# A nanobody against a ChsH2 zinc ribbon protein

A tryptophan, followed directly by two prolines, marks a loop of the target, an archaeal ChsH2 rubredoxin-like zinc ribbon domain-containing protein. The binder is a nanobody that settles over this loop and its surroundings. Every structure and every effect on binding described here is computed, not measured.

Target sequence: MNFDTELENGNFIVAECKHCQKIVWPPSDFCNKCFRDVSWRKGAHEGKIIEFSRKNDSYFCLIEIEKSIRLIGKLSRGIPVEGQQVKIEKCGIENKNYNFEISLL

Starting nanobody: QVQLQESGGGLVQAGGSLRLSCVASGRTSGSDLSVWFRQAPGKERKFVAAIDGTELHYAESVKGRFTISRDNAKNTVHLQMNSLKPEDTAVYYCHSHDFSTQRQYWGKGTQVTVSS

Predicted starting complex, target first:
Amino acid sequence: MNFDTELENGNFIVAECKHCQKIVWPPSDFCNKCFRDVSWRKGAHEGKIIEFSRKNDSYFCLIEIEKSIRLIGKLSRGIPVEGQQVKIEKCGIENKNYNFEISLL
Amino acid sequence: QVQLQESGGGLVQAGGSLRLSCVASGRTSGSDLSVWFRQAPGKERKFVAAIDGTELHYAESVKGRFTISRDNAKNTVHLQMNSLKPEDTAVYYCHSHDFSTQRQYWGKGTQVTVSS
């Protein structure tokens, strides 16, 4: 299973180490602690805002998913608050960068 | 886009040495985790050695015989393999994980064959 291919298709997947069962983030085909193979599964789409910044009419939020995944999501509607719950609405790759769109819950 | 190319493989007698190189083409941040894996025919890919900043990690089967190193000026990671054994015969792959871009890269591999 290929993270980039799945993300381009709108599927957010996460890697778990087959040995220590920890989530491997950033995504990789092997665990960076055990150096063992990973298994892939659907990632949770709900998370919380850690911090954010405004750019034009949008907010870019650092969010935490599954307690160990940190990613930047674009928020187009509403005003974020630290600790607020969010959901990934769309994901993909744009200009060789991972791209996530989020909404407030 | 980063691409990795391994070199330095070949045929060597047991007890001999080889030096593998993995050259990254394209721009990297210099904060990569670099790893060597190997895969013997019909077997699963196995960890050999890793370099993460100044931290070095080795599989038990290669400790004291193999040395991983990095030349950031040349975007190259090396694996010095000494005291080679027939059990070291495999295709050796380099892997790089750039934490700033969150991307991973694999090379195409280089064959190492150790004859008795």

Numbering runs sequentially along each chain and follows no antibody scheme. Each round is compared with the parent, the best design up to that point.

## CDR3 between the proline loop and Tyr98

Round 1 swaps the binder's Gln102 to Leu, and the variant is predicted to bind more tightly. Glutamine rests against the target's Pro26 alone, whereas leucine also reaches Trp25 and Tyr98. These rings offer a largely nonpolar surface, which probably suits a branched hydrocarbon better than an amide. Nearby, the binder's His97 gains contact with the target's Ser28. Leu102 is carried forward.

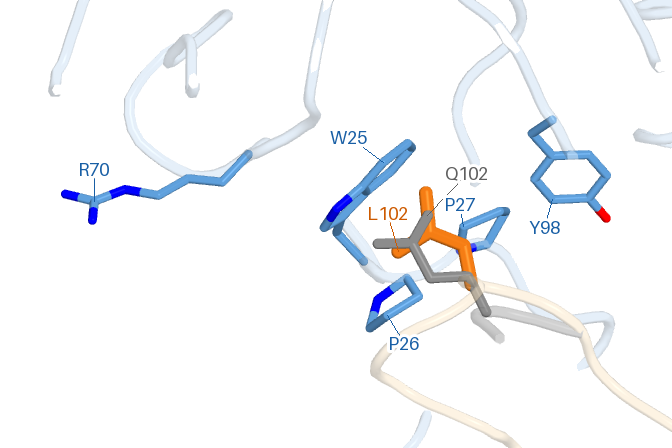
Gln102 to Leu beside the target's Trp25, Pro26 and Tyr98, with the old side chain gray, the new one orange and target residues blue. Dashes in these pictures mark polar contacts in a single prediction; the text follows the consensus of the predictions, so the two can differ.

In round 2, the binder's Arg103 to Gln is predicted to be strongly deleterious. Arginine forms a salt bridge with the target's Asp4, hydrogen-bonds to the Lys96 backbone and to Tyr98, and lies against that tyrosine. The glutamine variant has no reliable pose. Glutamine can donate hydrogen bonds, but it presumably lacks the reach and charge to tie these sites together.

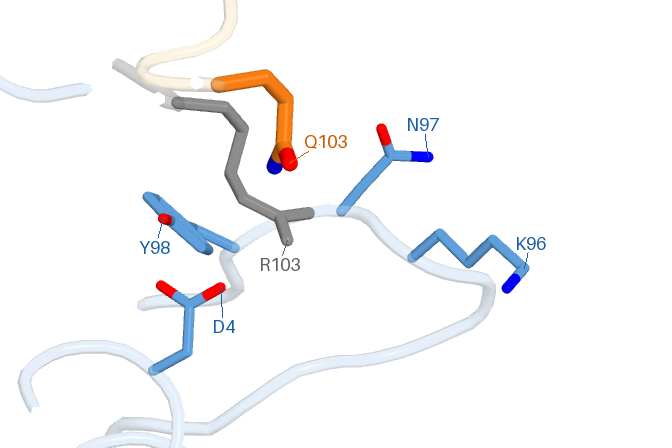
Arg103 to Gln near the target's Asp4, Lys96 and Tyr98.

Round 3 takes the binder's Leu102 to Asp, which is predicted to bind far more weakly. Where leucine nestles among the target's Trp25, Pro26 and Tyr98, aspartate yields no dependable model of the complex. Stripping water from a carboxylate to set it among rings is a likely cost.

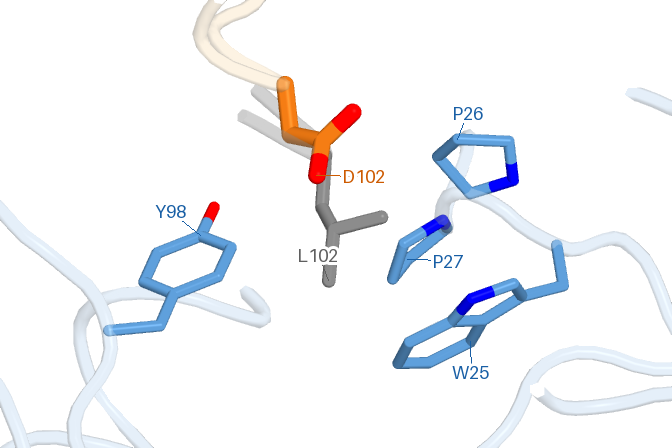
Leu102 to Asp beside the target's Trp25, Pro26 and Tyr98.

## CDR1 and CDR3 across the site

The binder's Leu33 to Gln, in round 4, is predicted to be beneficial. Leucine simply leans on the target's Asn32, while glutamine hydrogen-bonds to that residue's backbone. This polar part of the loop seems to favor a partner that can satisfy an exposed peptide group. Gln33 joins the parent.

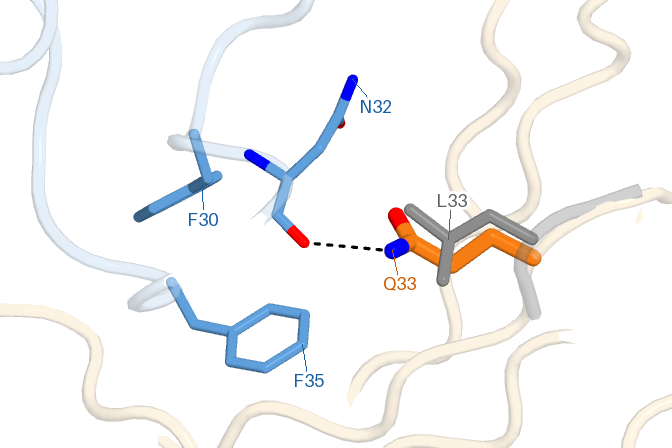
Leu33 to Gln near the target's Phe30, Asn32 and Phe35.

Round 5 returns the binder's Leu102 to Gln, and the design is predicted to bind more weakly. The side chain keeps the target's Pro26 but loses Trp25 and Tyr98. The binder's Gln33 and His97 make new hydrogen bonds to the target's Asn32, and Gln33 also presses against it, yet these gains apparently do not replace the nonpolar contact.

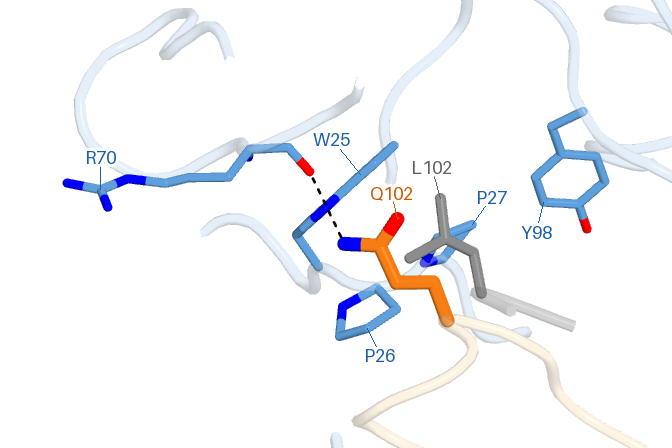
Leu102 to Gln beside the target's Trp25, Pro26 and Tyr98.

Round 6 combines the binder's Val35 to Ile with Thr101 to Ile, a pair predicted to be strongly deleterious. In the parent, Val35 touches the target's Phe35 and Thr101 only grazes the target's Tyr98. The variant cannot be placed with confidence. Either larger side chain might crowd the interface, but the blame cannot be assigned to one swap.

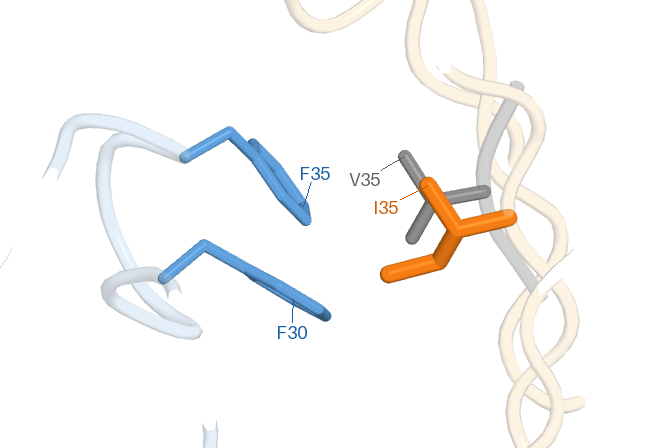
Val35 to Ile near the target's Phe30 and Phe35.

With the binder's Arg103 to Ile, round 7 is predicted to bind much more weakly. No convincing pose emerges. Isoleucine could in principle lie against the target's Tyr98, but it can neither pair with Asp4 nor hydrogen-bond to the Lys96 backbone, so nonpolar bulk appears insufficient.

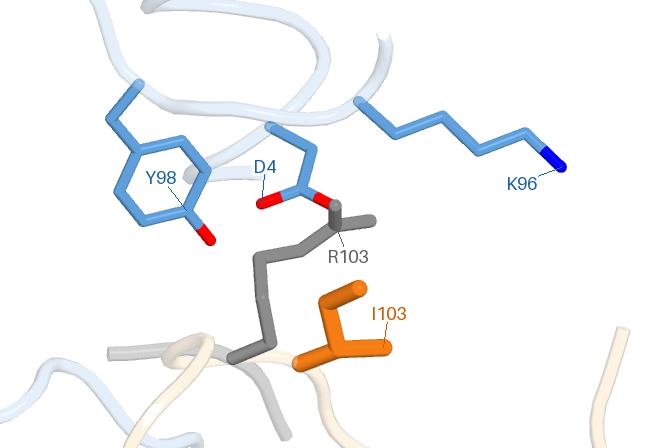
Arg103 to Ile near the target's Asp4, Lys96 and Tyr98.

In round 8, the binder's Leu102 to Arg is predicted to be highly deleterious. Leucine's fit against the target's Trp25, Pro26 and Tyr98 gives way to an uncertain pose. Arginine can stack on aromatic rings in other settings, but with aspartate and glutamine also faring worse than leucine, this spot seems to prefer an uncharged, nonpolar occupant.

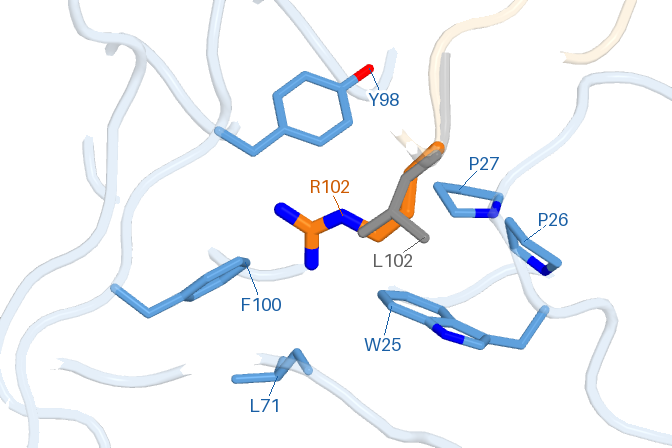
Leu102 to Arg, laid onto the parent's pose, beside the target's Trp25, Pro26 and Tyr98.

## Around Pro26, Ser28 and the phenylalanines

Round 9 swaps the binder's His57 to Thr and His97 to Leu, and the result is predicted to bind more tightly. In CDR2, threonine keeps the contact that histidine makes with the target's Phe35. In CDR3, leucine retains contact with the target's Pro26 and Ser28 but gives up histidine's hydrogen bond to the Pro27 backbone. That bond is evidently dispensable in this combination, though the contacts do not explain the gain and neither swap can take the credit alone. Both are carried forward.

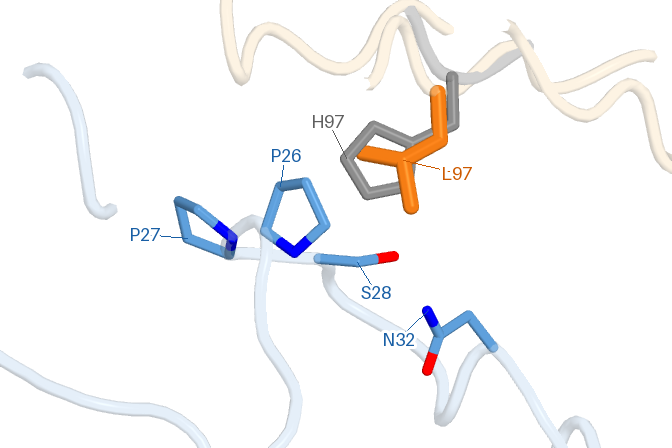
His97 to Leu near the target's Pro26, Pro27, Ser28 and Asn32.

The binder's Phe99 to Tyr, in round 10, is predicted to be neutral. Either ring sits against the target's Pro26, a common pairing of aromatic and proline rings, and the added hydroxyl finds no partner on the target. The parent keeps Phe99.

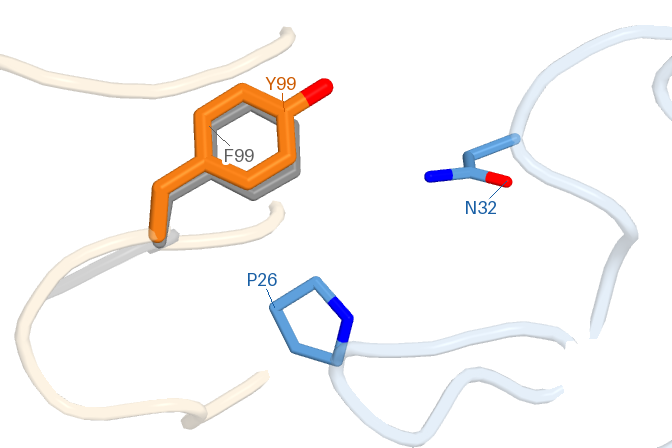
Phe99 to Tyr near the target's Pro26 and Asn32.

Round 11 changes the binder's His95 to Val and is predicted to bind far more weakly. Histidine only brushes the target's Ser28, while valine contacts Phe30. The binder's Gln33 also gains contact with the target's Phe35, and its Gln104 a hydrogen bond to Ser28, but its Trp106 loses the hydrogen bond to the target's Asp29. Histidine may matter mainly by holding its neighbors in position.

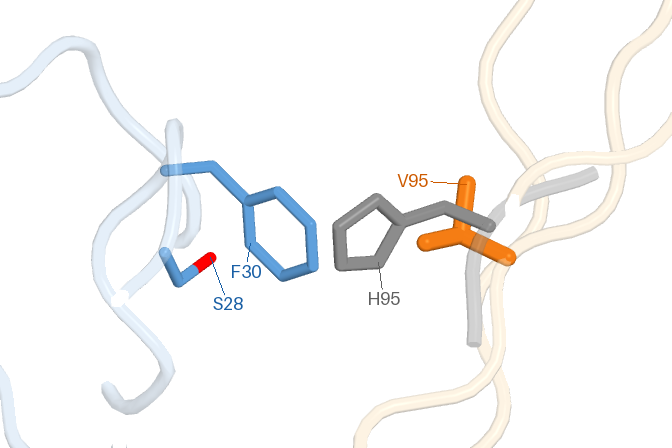
His95 to Val near the target's Ser28 and Phe30.

In round 12, the binder's His95 to Thr is predicted to be deleterious, though less so than valine. Threonine likewise meets the target's Phe30, and the binder's Gln104 again hydrogen-bonds to Ser28. This time Gln104 loses its bond to the target's Asp29 side chain, and the binder's Leu97 leaves Ser28. Both small, branched replacements thus cost a bond to Asp29, a plausible reason for their poorer showing.

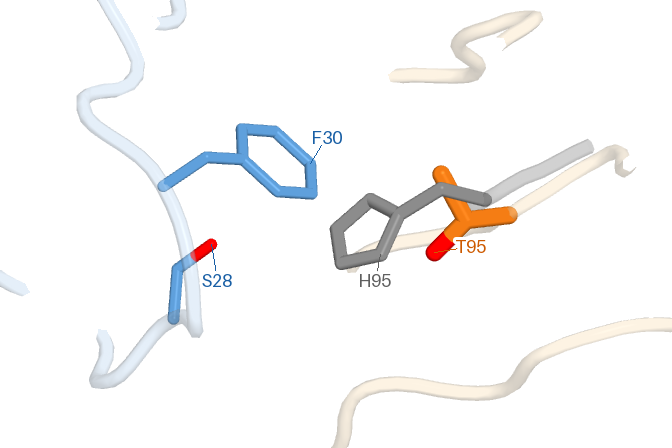
His95 to Thr near the target's Ser28 and Phe30.

## The middle of CDR3

Round 13, the binder's Asp98 to Ser, is predicted to leave binding about the same. Both side chains merely skim the target's Pro26, so the negative charge seems to contribute little. The binder's Leu97 picks up contact with the target's Asn32 to no clear benefit, and the swap is not retained.

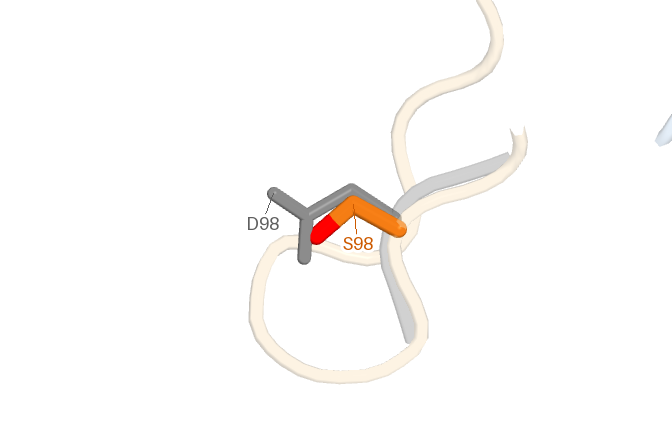
Asp98 to Ser, with no target residue close enough to be drawn.

For round 14, the binder's Leu97 to Gly is predicted to be severely deleterious. Leucine covers the target's Pro26 and Ser28, whereas glycine keeps no lasting contact, and the binder's Gln104 loses its hydrogen bond to the target's Asp29 side chain. Removing the side chain probably leaves a gap and may also loosen CDR3.

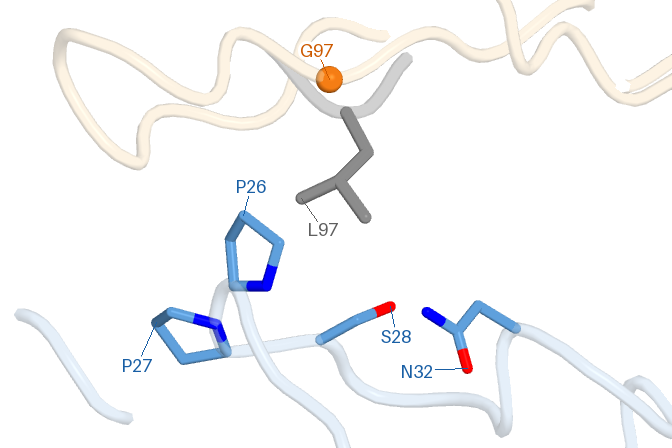
Leu97 to Gly near the target's Pro26, Pro27, Ser28 and Asn32.

The binder's Ser100 to Ala is predicted to be neutral in round 15. Neither residue engages the target consistently, which fits the indifference to losing a hydroxyl. The binder's Leu97 again reaches the target's Asn32, and the parent stays unchanged.

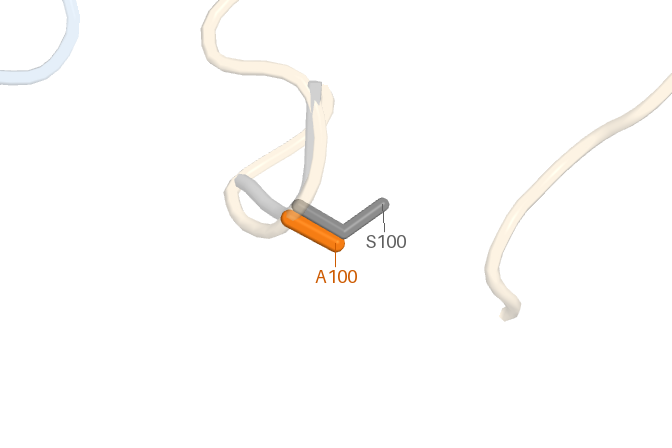
Ser100 to Ala, with no target residue near enough to be drawn.

## The Phe35 and Asp4 sides of the interface

Round 16 swaps the binder's Val35 to Thr, with a neutral predicted effect. Threonine keeps valine's contact with the target's Phe35 and adds Phe30, while the binder's Leu97 touches the target's Asn32. The two side chains are nearly the same shape, which may be what counts here. Val35 remains.

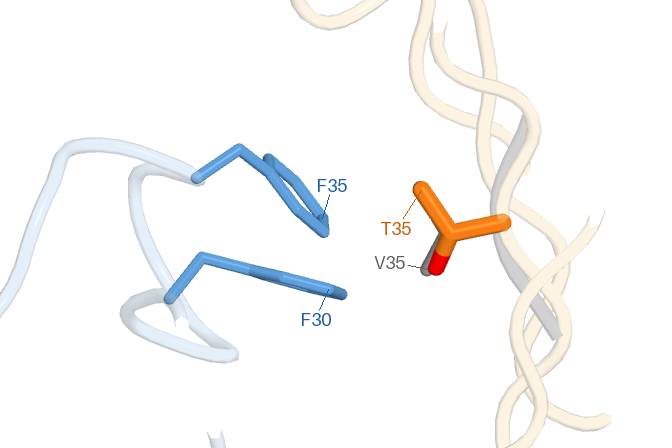
Val35 to Thr near the target's Phe30 and Phe35.

In round 17, the binder's Arg103 to Ala is predicted to bind much more weakly. A methyl group cannot reproduce arginine's links to the target's Asp4, Lys96 and Tyr98, and no trustworthy pose is found. Polar, bulky nonpolar and small replacements all fare alike, suggesting that arginine's combination of length, charge and hydrogen bonding anchors this side.

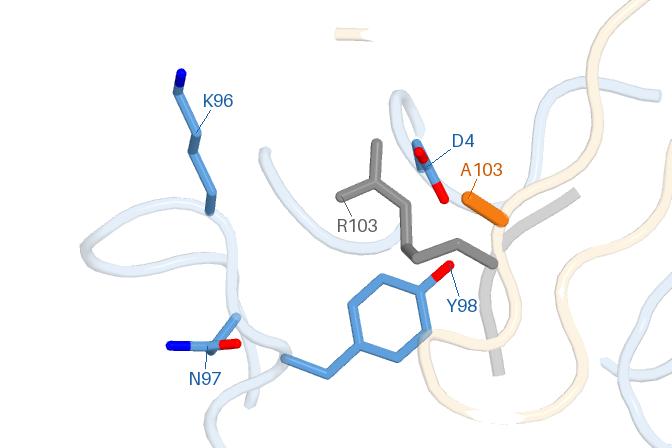
Arg103 to Ala near the target's Asp4, Lys96 and Tyr98.

## The assembled interface

The best design is the one from round 9, carrying Leu33 to Gln, His57 to Thr, His97 to Leu and Gln102 to Leu. It is predicted to bind far more tightly than the starting nanobody, and its modelled interface is of moderate confidence.

Final nanobody: QVQLQESGGGLVQAGGSLRLSCVASGRTSGSDQSVWFRQAPGKERKFVAAIDGTELTYAESVKGRFTISRDNAKNTVHLQMNSLKPEDTAVYYCHSLDFSTLRQYWGKGTQVTVSS

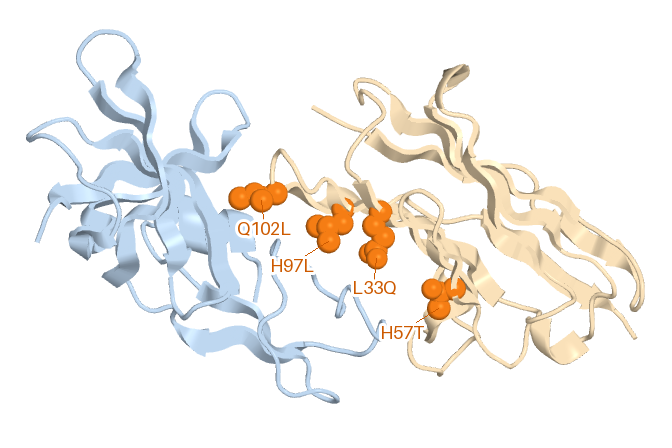
The whole final complex, with the target pale blue, the binder pale orange and side chains that differ from the start as orange spheres.

## What the target asks of a binder

The predictions favor a CDR3 that joins a charged anchor to nonpolar cover for the proline loop. The binder's position 103 calls for arginine, spanning the target's Asp4, Lys96 backbone and Tyr98. Position 102 is best served by leucine against the target's Trp25, Pro26 and Tyr98. Leucine at binder position 97 and either phenylalanine or tyrosine at 99 complete the cover over Pro26.

Polar partners are favored further along the loop, with the binder's Gln33 bonding to the target's Asn32 backbone, and its Gln104 and Trp106 to the target's Asp29, perhaps supported by the binder's His95. The target's Phe30 meets the binder's Phe37 and Trp106, while the target's Phe35 meets the binder's Val35, Phe47, Ala50 and Thr57. The binder's Glu44 remains near the like-charged Asp37 of the target, a possible liability that is untested.

Binder positions 98 and 100 tolerate the small residues tried, and 35 accepts threonine. The predictions argue against replacing Arg103, placing a charge or an amide at 102, reducing 97 to glycine, putting small branched residues at 95, or introducing isoleucine at 35 and 101 together.